# Side-chain replacements in a minibinder against a DUF6275 family protein

The target is a DUF6275 family protein from Faecalibaculum rodentium.

Target sequence: MKTVNHEENARILITRSMEEPEDEYPISTKNFVLVWSCKTLQNWKGIFAFPALKLLFEVTYNGDKKEYYVDSYEKTENNAYKLDELEDEGK

Starting binder sequence: PPLQDKIVERALEFVETFPHVSEADKAEFRAAYAVYRADPTKENRRAAIKVTFKIIAKLGDKDDDEKFKKDFLGQ

A model of the two together, with the target as the first chain:
């Protein structure tokens, strides 16, 4: 009986997408931080961060086709706002 | 450019700015990056990425991992 571990599969595929198709240079799959995941019916989606490289990965499992999609995103800006900047004085 | 080209660019930023990267490790990355910049083949790109991952693996302290998470989240 096989159990599908979508998170582990996603980590393997992200690793593969970051390297050419060679196995010699394993990054630790633990370097990807799972930020969020959801399973809906036969589908699955996870959002992973690789903070050292300022990358975000969206991994989607399509259960109908039994295939994964790996989308990568770059962090380009970071802006900080304090909560009190959003509160109006005297309101 | 492919994801791997972007990874090399992000690796340069990481190696040059992260405070726990040794000067020896910086020198190794700079050498690989210079080769890649002069001749951007798949092999040279992969070599630079390999050095980056070796450096990241050396920095596998859990406290450093938590700092990386907070930096990504903008904390």
């Amino acid at each position: 009986m096989k159990t599908v571990n979508h998170e582990e599969n996603a980590r393997i595929l992200i690793t593969r997408s970051m390297e050419e198709p060679e196995d010699e240079y394993p990054i630790s799959t633990k370097n990807f931080v799972l930020v969020w995941s959801c399973k809906t019916l036969q589908n699955w989606k996870g959002i992973f961060a690789f903070p050292a490289l300022k990358l975000l990965f969206e991994v989607t499992y399509n259960g109908d086709k039994k295939e994964y999609y790996v989308d990568s995103y770059e962090k380009t800006e970071n802006n900080a706002y304090k909560l009190d900047e959003l509160e109006d004085e005297g309101k | 450019p492919p994801l791997q080209d972007k990874i090399v660019e992000r690796a340069l930023e990481f190696v040059e700015t992260f405070p726990h990267v040794s000067e020896a490790d910086k020198a190794e990355f700079r050498a690989a990056y210079a080769v890649y910049r002069a001749d951007p083949t798949k092999e040279n790109r992969r070599a630079a990425i390999k050095v980056t991952f070796k450096i990241i693996a050396k920095l596998g302290d859990k406290d450093d991992d938590e700092k990386f998470k907070k930096d990504f989240l903008g904390q």

All structures and effects described here are computed predictions, and none has been confirmed by experiment.

## 1. F53K/I56V/F72D/G74Q

Binder F53 and I56 share a hydrophobic patch around target F50 and L53. Binder F72 rests on target A49, P51 and L56, while G74 only grazes the surface. The mutant is predicted to destabilize the complex, so the starting design remains the current lead. No reliable binding arrangement emerges. Charges in place of two interface rings are a plausible cause, although no replacement is tested alone.

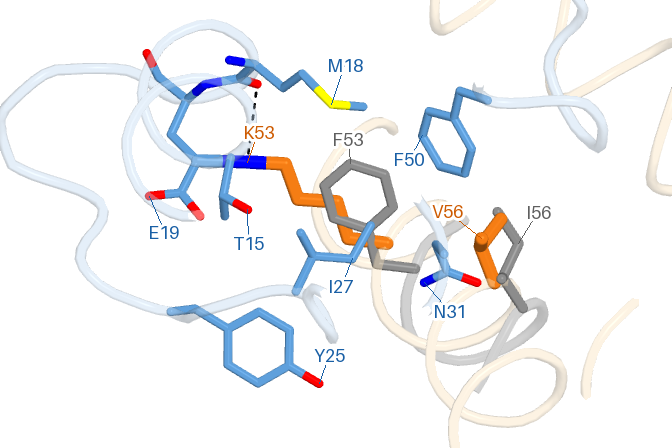
F53K and I56V near target M18, I27 and F50, with old side chains gray, new ones orange and target residues blue. Dashes in these pictures mark polar contacts in a single prediction; some don't hold up in repeat predictions, and the text doesn't count them.

## 2. F72M/G74D

Binder F72 covers target A49, P51 and L56, and binder G74 brushes target K75 and N78. Predicted affinity is essentially unchanged, and neither replacement is kept. The methionine settles on target P51 and A52, while the aspartate finds no lasting partner. A flexible nonpolar chain can apparently stand in for the ring.

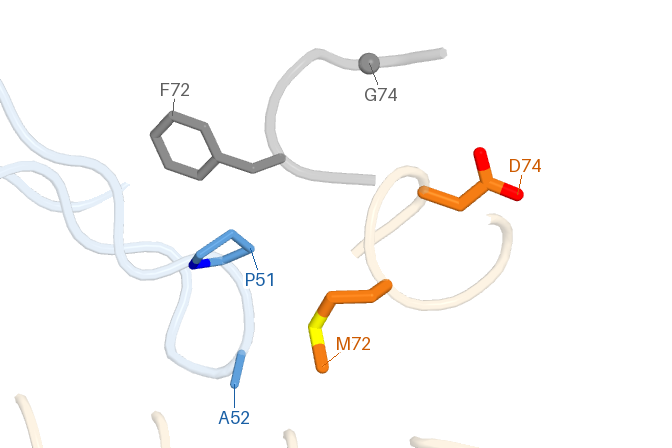
F72M and G74D with target P51 and A52, the old binder superimposed on the new pose.

## 3. K6V/A11G/D64N/D71N

Binder K6 forms a salt bridge with target E74, and the backbone of binder D71 hydrogen-bonds to target K75. Binder A11 and D64 make little or no contact. Predicted affinity is higher, and this mutant becomes the current lead. The valine lies against target E74 without the charge pair, and binder N71 only skims target K75. These contacts do not explain the gain.

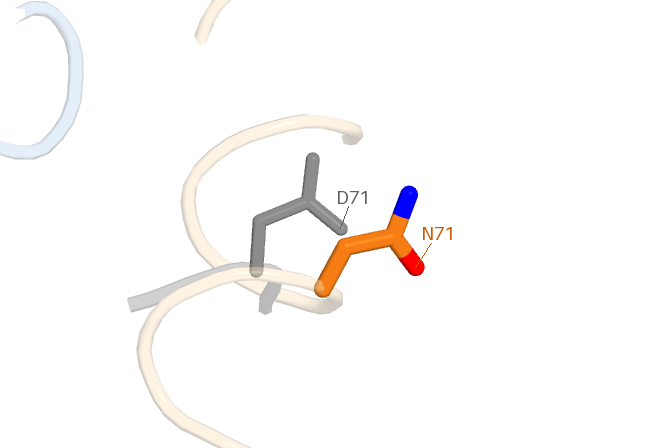
D71N, with no target residue near enough to be drawn.

## 4. R10V/R46K/D65P/F72Y

Binder R10 pairs with target E74 and bonds to the target K75 backbone. Binder R46 pairs with target D23, D65 grazes target N31, and F72 meets target P51, K54 and K75. Predicted affinity falls sharply. The lysine preserves its salt bridge and the tyrosine adds hydrogen bonds, but the valine loses arginine's polar links. That loss, or a proline straining helix 4, may be responsible.

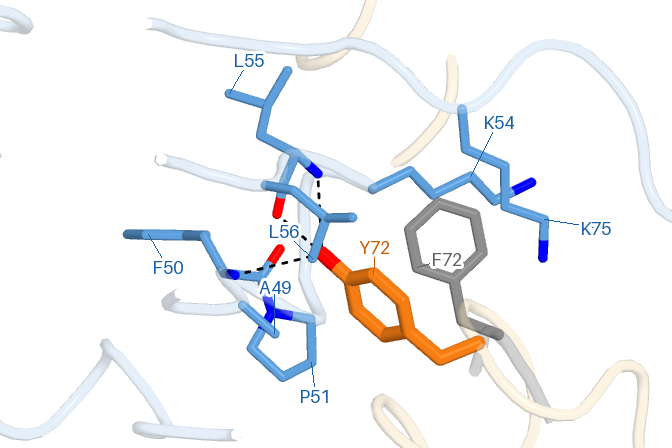
F72Y among target F50, P51, K54, L55 and L56.

## 5. L3N/T52W

Binder L3 sits against target S17 and M18, while binder T52 scarcely reaches target L53. The pair leaves predicted stability about where it was. The tryptophan spreads over target F50, A52 and L53, but the asparagine gives up leucine's contacts and binder R10 loses its salt bridge. Gains on helix 3 may offset losses on helix 1.

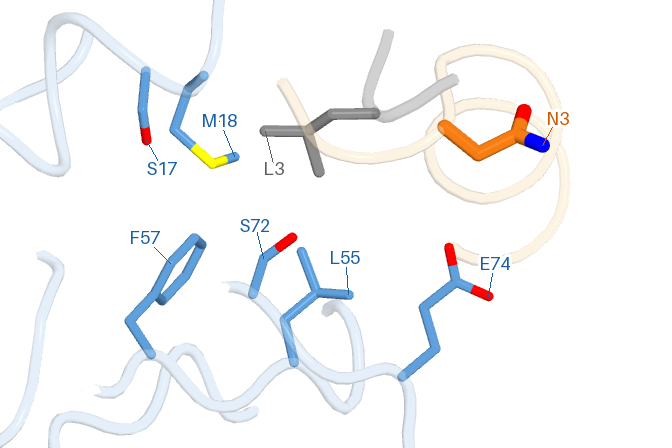
L3N near target S17, M18 and E74.

## 6. R10D/K69A/F72H/L73F

Binder R10 bridges to target E74, and binder F72 lies on target P51, K54 and K75. Binder K69 and L73 hardly engage the target. Together the replacements are predicted to destabilize the complex. The new phenylalanine takes over packing on target P51 as the histidine withdraws, but the aspartate faces the like charge of target E74. Uncompensated repulsion probably contributes.

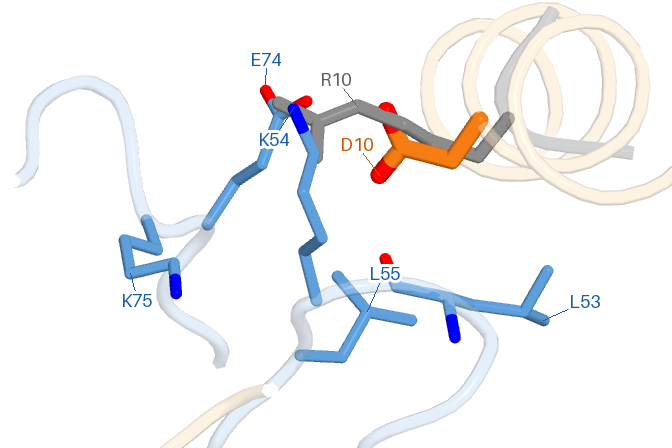
R10D beside target L53, E74 and K75.

## 7. V6F/E13K

On helix 1, binder V6 touches target E74 and binder E13 forms a salt bridge with target K54. Predicted affinity is much lower. The phenylalanine extends to target L55, while the new lysine puts a positive charge beside target K54. Turning attraction into repulsion is the likelier culprit, though the ring's bulk cannot be excluded.

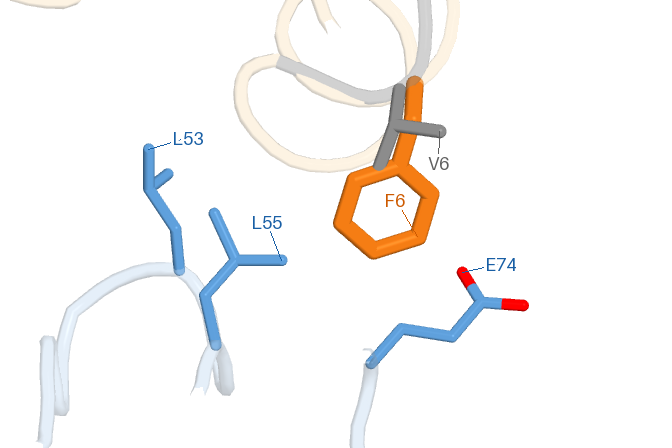
V6F with target L53, L55 and E74.

## 8. I49L

Binder I49, on helix 3, leans on target Y25. The replacement is predicted to be roughly neutral and is not retained. Leucine keeps that contact and also reaches target E20. The two isomers, alike in size and hydrophobicity, seem interchangeable here.

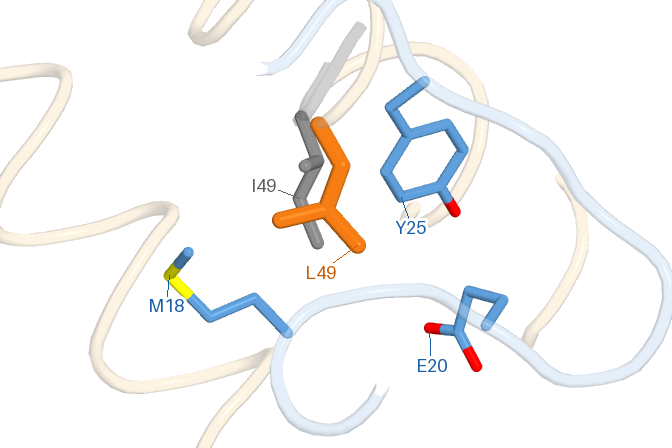
I49L near target M18, E20 and Y25.

## 9. A57N

Binder A57, also on helix 3, has no consistent contact with the target. The replacement is predicted to stabilize the complex and joins the current lead. Asparagine hydrogen-bonds to the backbone of target P26 and S28 and to target N31, and rests against target I27. Its amide can both donate and accept hydrogen bonds, which probably suits a target loop that alanine is too short to engage.

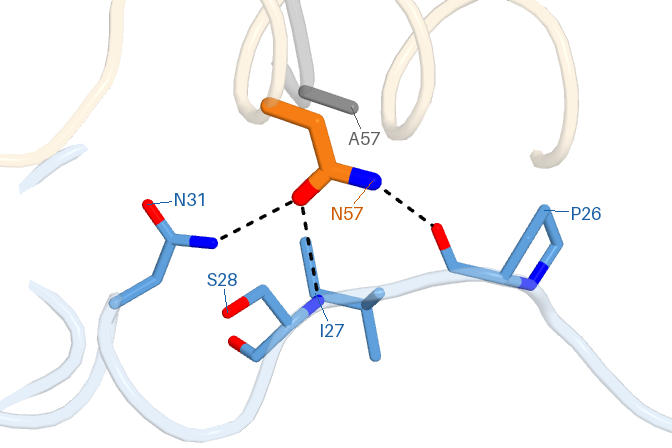
A57N with target P26, I27, S28 and N31.

## 10. R10N/K67S/N71Y/F72M

Binder R10 now bonds to the backbone of target L53, K54 and K75 and pairs with target E74. Binder K67, N71 and F72 surround target P51. Predicted affinity hardly moves, and the current lead stands. Binder N10 hydrogen-bonds to target E74 and the L53 backbone, perhaps covering part of arginine's role. The tyrosine and methionine stay on target P51, while the serine nearly loses touch.

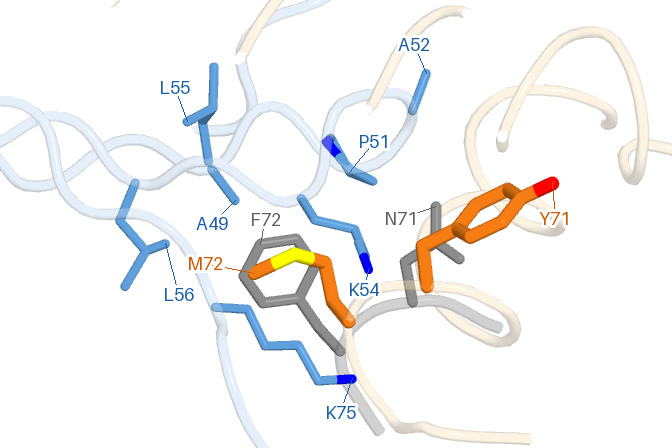
F72M and N71Y around target P51, K54, L56 and K75.

## 11. I49R/D61E

Binder I49 contacts target Y25, and binder D61 lies against target K30. This mutant has lower predicted affinity, even though the arginine forms a salt bridge with target D23 and the glutamate forms one with target K30. Position 49 leaves the tyrosine, binder F53 leaves target F50, and binder R10 loses some bonds to the target backbone. Charge pairs, which compete with water, may not repay those losses.

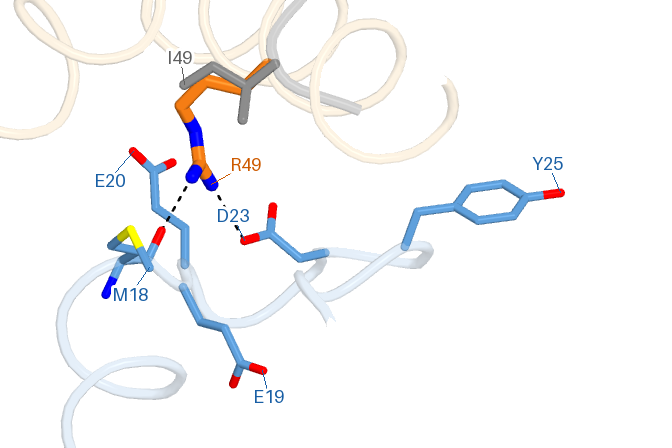
I49R near target M18, E20, D23 and Y25.

## 12. Q4R/F14Y/F53W/N64Q

Binder Q4 and N64 hydrogen-bond to the target backbone, F14 covers target A52, and binder F53 nestles among target M18, Y25, I27 and F50. No appreciable change in stability is predicted. The tryptophan keeps phenylalanine's partners and adds target P26 and L53, suggesting room for a larger ring. The arginine pairs with target E20, the tyrosine stays on target A52, and the glutamine moves to target V33.

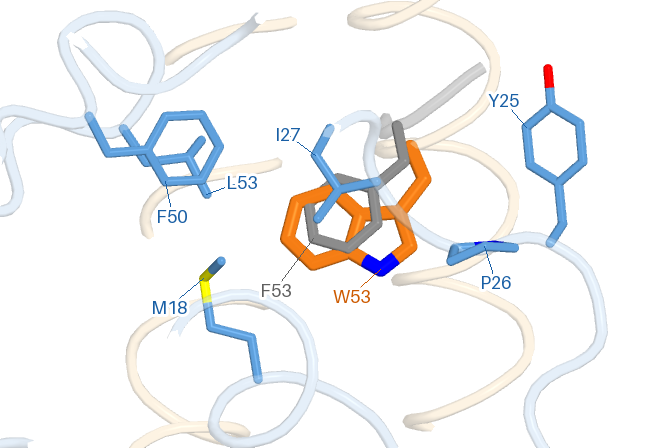
F53W among target M18, Y25, P26, I27, F50 and L53.

## 13. I56P

Binder I56 fits among target I27, N31, F50, A52 and L53. Proline is predicted to destabilize the complex severely, and the binder can no longer be placed with confidence. Lacking a backbone amide hydrogen, proline probably distorts helix 3 while also removing a central hydrophobic contact.

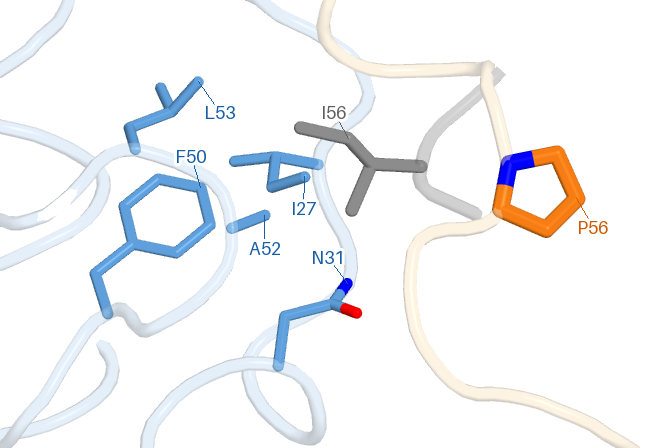
I56P superimposed on the earlier design's pose, with target I27, N31, F50, A52 and L53.

## 14. R10I

Binder R10 ties helix 1 to target E74 and to the backbone of target L53, K54 and K75. With this single replacement, predicted affinity is far lower. Isoleucine still touches target L53 and E74, but its side chain cannot form hydrogen bonds. Nonpolar contact alone appears insufficient at this site.

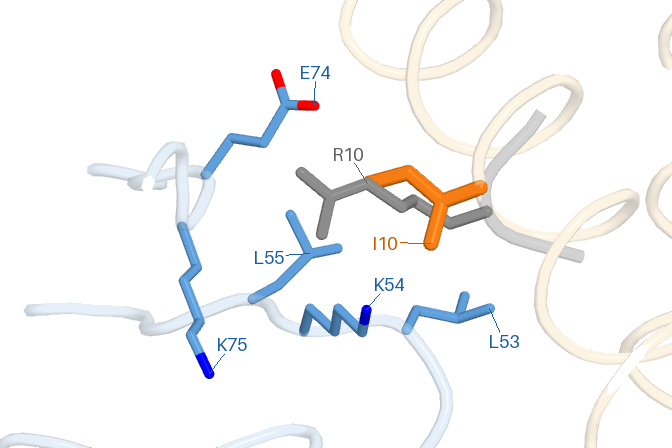
R10I beside target L53, K54, E74 and K75.

## 15. F14W/Q75N

Binder F14 rests on target A52, and the binder's terminal Q75 brushes target N78. The mutant is predicted to destabilize the complex. The tryptophan still meets target A52 and the asparagine remains peripheral, so the contacts offer no clear explanation.

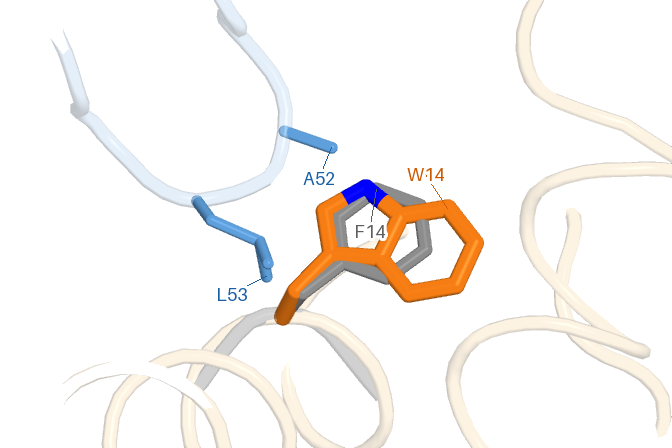
F14W with target A52 and L53.

## 16. L3K/I56Q

Binder L3 contacts target M18 and S72, while binder I56 occupies the patch around target F50. Predicted affinity drops. The lysine trades leucine's packing for a backbone hydrogen bond to target E74, and the glutamine loses target I27, A52 and L53. Both polar replacements shed hydrophobic contact, and either could account for the result.

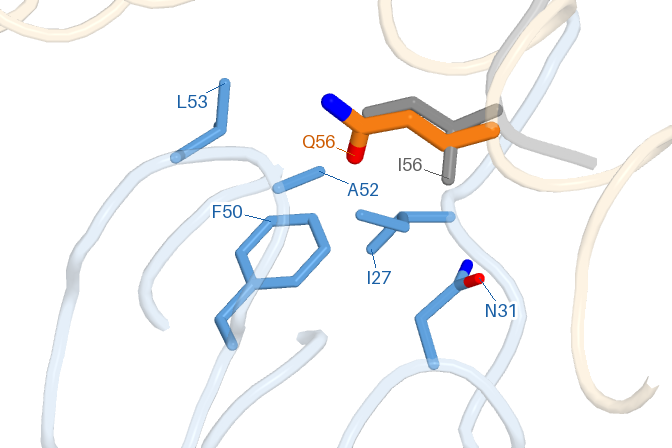
I56Q among target I27, N31, F50, A52 and L53.

## 17. R10Y/F72I

Binder R10 holds its polar network around target E74, and binder F72 spans target A49, P51, K54 and L56. The complex is predicted to be less stable. The tyrosine hydrogen-bonds to target E74 and the K75 backbone but offers no salt bridge, and the isoleucine retains only target P51. Binder F68 also loses contacts, so looser packing of helix 4 may share the blame.

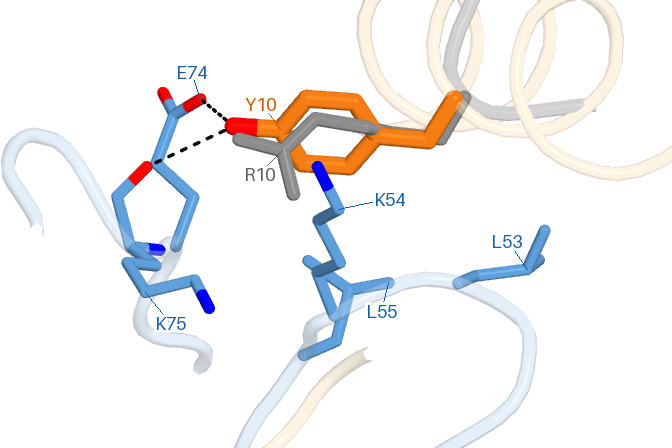
R10Y near target L53, K54, L55, E74 and K75.

## 18. V6I/K67L

Binder V6 touches target E74, and binder K67 lies across target P51 and A52. The replacements are predicted to stabilize the complex, and both enter the current lead. Each new side chain keeps the same partners. Leucine plausibly suits the nonpolar proline and alanine better than lysine does, and isoleucine offers more surface than valine, but their contributions cannot be separated.

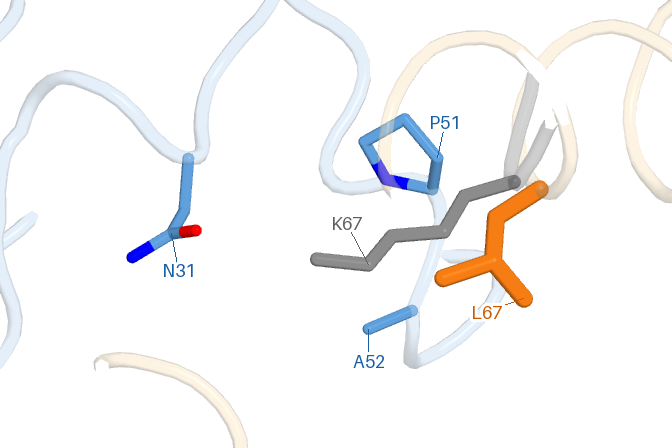
K67L with target N31, P51 and A52.

## 19. R10E

Binder R10 bonds to the target backbone and pairs with target E74, but also sits near the positive target K54. Reversing the charge leaves predicted affinity about the same, and arginine stays. Glutamate loses the backbone bonds and faces target E74, yet gains a salt bridge with target K54. Flanked by opposite charges, this position seems to accept either sign if the side chain reaches a partner, which the shorter aspartate of mutant 6 does not.

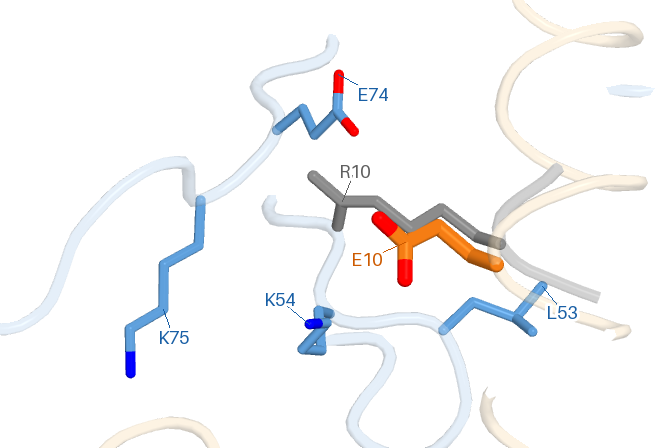
R10E with target L53, K54, E74 and K75.

## What the target wants from a binder

The best design carries K6I/A11G/A57N/D64N/K67L/D71N, accumulated from mutants 3, 9 and 18, and its predicted affinity is far higher than that of the start.

Final binder sequence: PPLQDIIVERGLEFVETFPHVSEADKAEFRAAYAVYRADPTKENRRAAIKVTFKIINKLGDKDNDELFKKNFLGQ

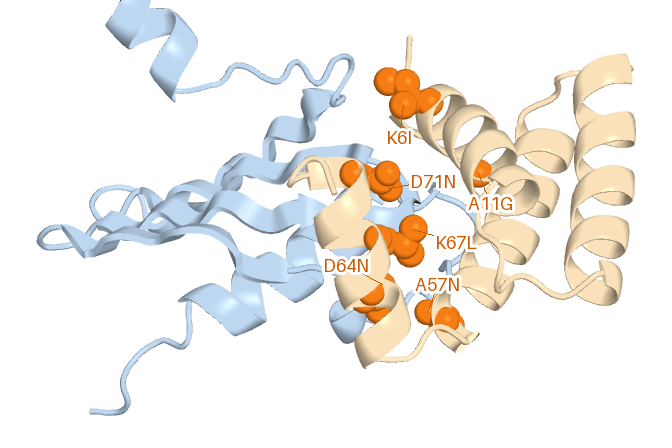
The whole final complex, with the target pale blue, the binder pale orange and side chains that differ from the start as orange spheres.

The predictions favor a hydrophobic center on helix 3, with an aromatic ring at binder position 53 and isoleucine at 56 covering the patch around target I27 and F50. Beside it, asparagine at 57 bonds to the target loop and is the only replacement predicted to help in isolation. Position 49 accepts isoleucine or leucine. On helix 4, the surface around target P51 appears to suit leucine at binder position 67 and phenylalanine or methionine at 72.

On helix 1, the favored designs have a branched nonpolar residue at 6, phenylalanine or tyrosine at 14, and glutamate at 13 opposite target K54. Binder position 10 calls for a polar group that engages target E74 or K54. Arginine serves, glutamate does about as well, and asparagine is tolerated in combination.

The predictions argue most clearly against proline at 56 and an aliphatic residue at 10. With less certainty, because other replacements accompany them, they disfavor lysine at 13, arginine at 49, and charged or strongly polar side chains at 53, 56 and 72. Extra contacts or salt bridges do not reliably raise predicted affinity, especially when existing packing is given up to make them.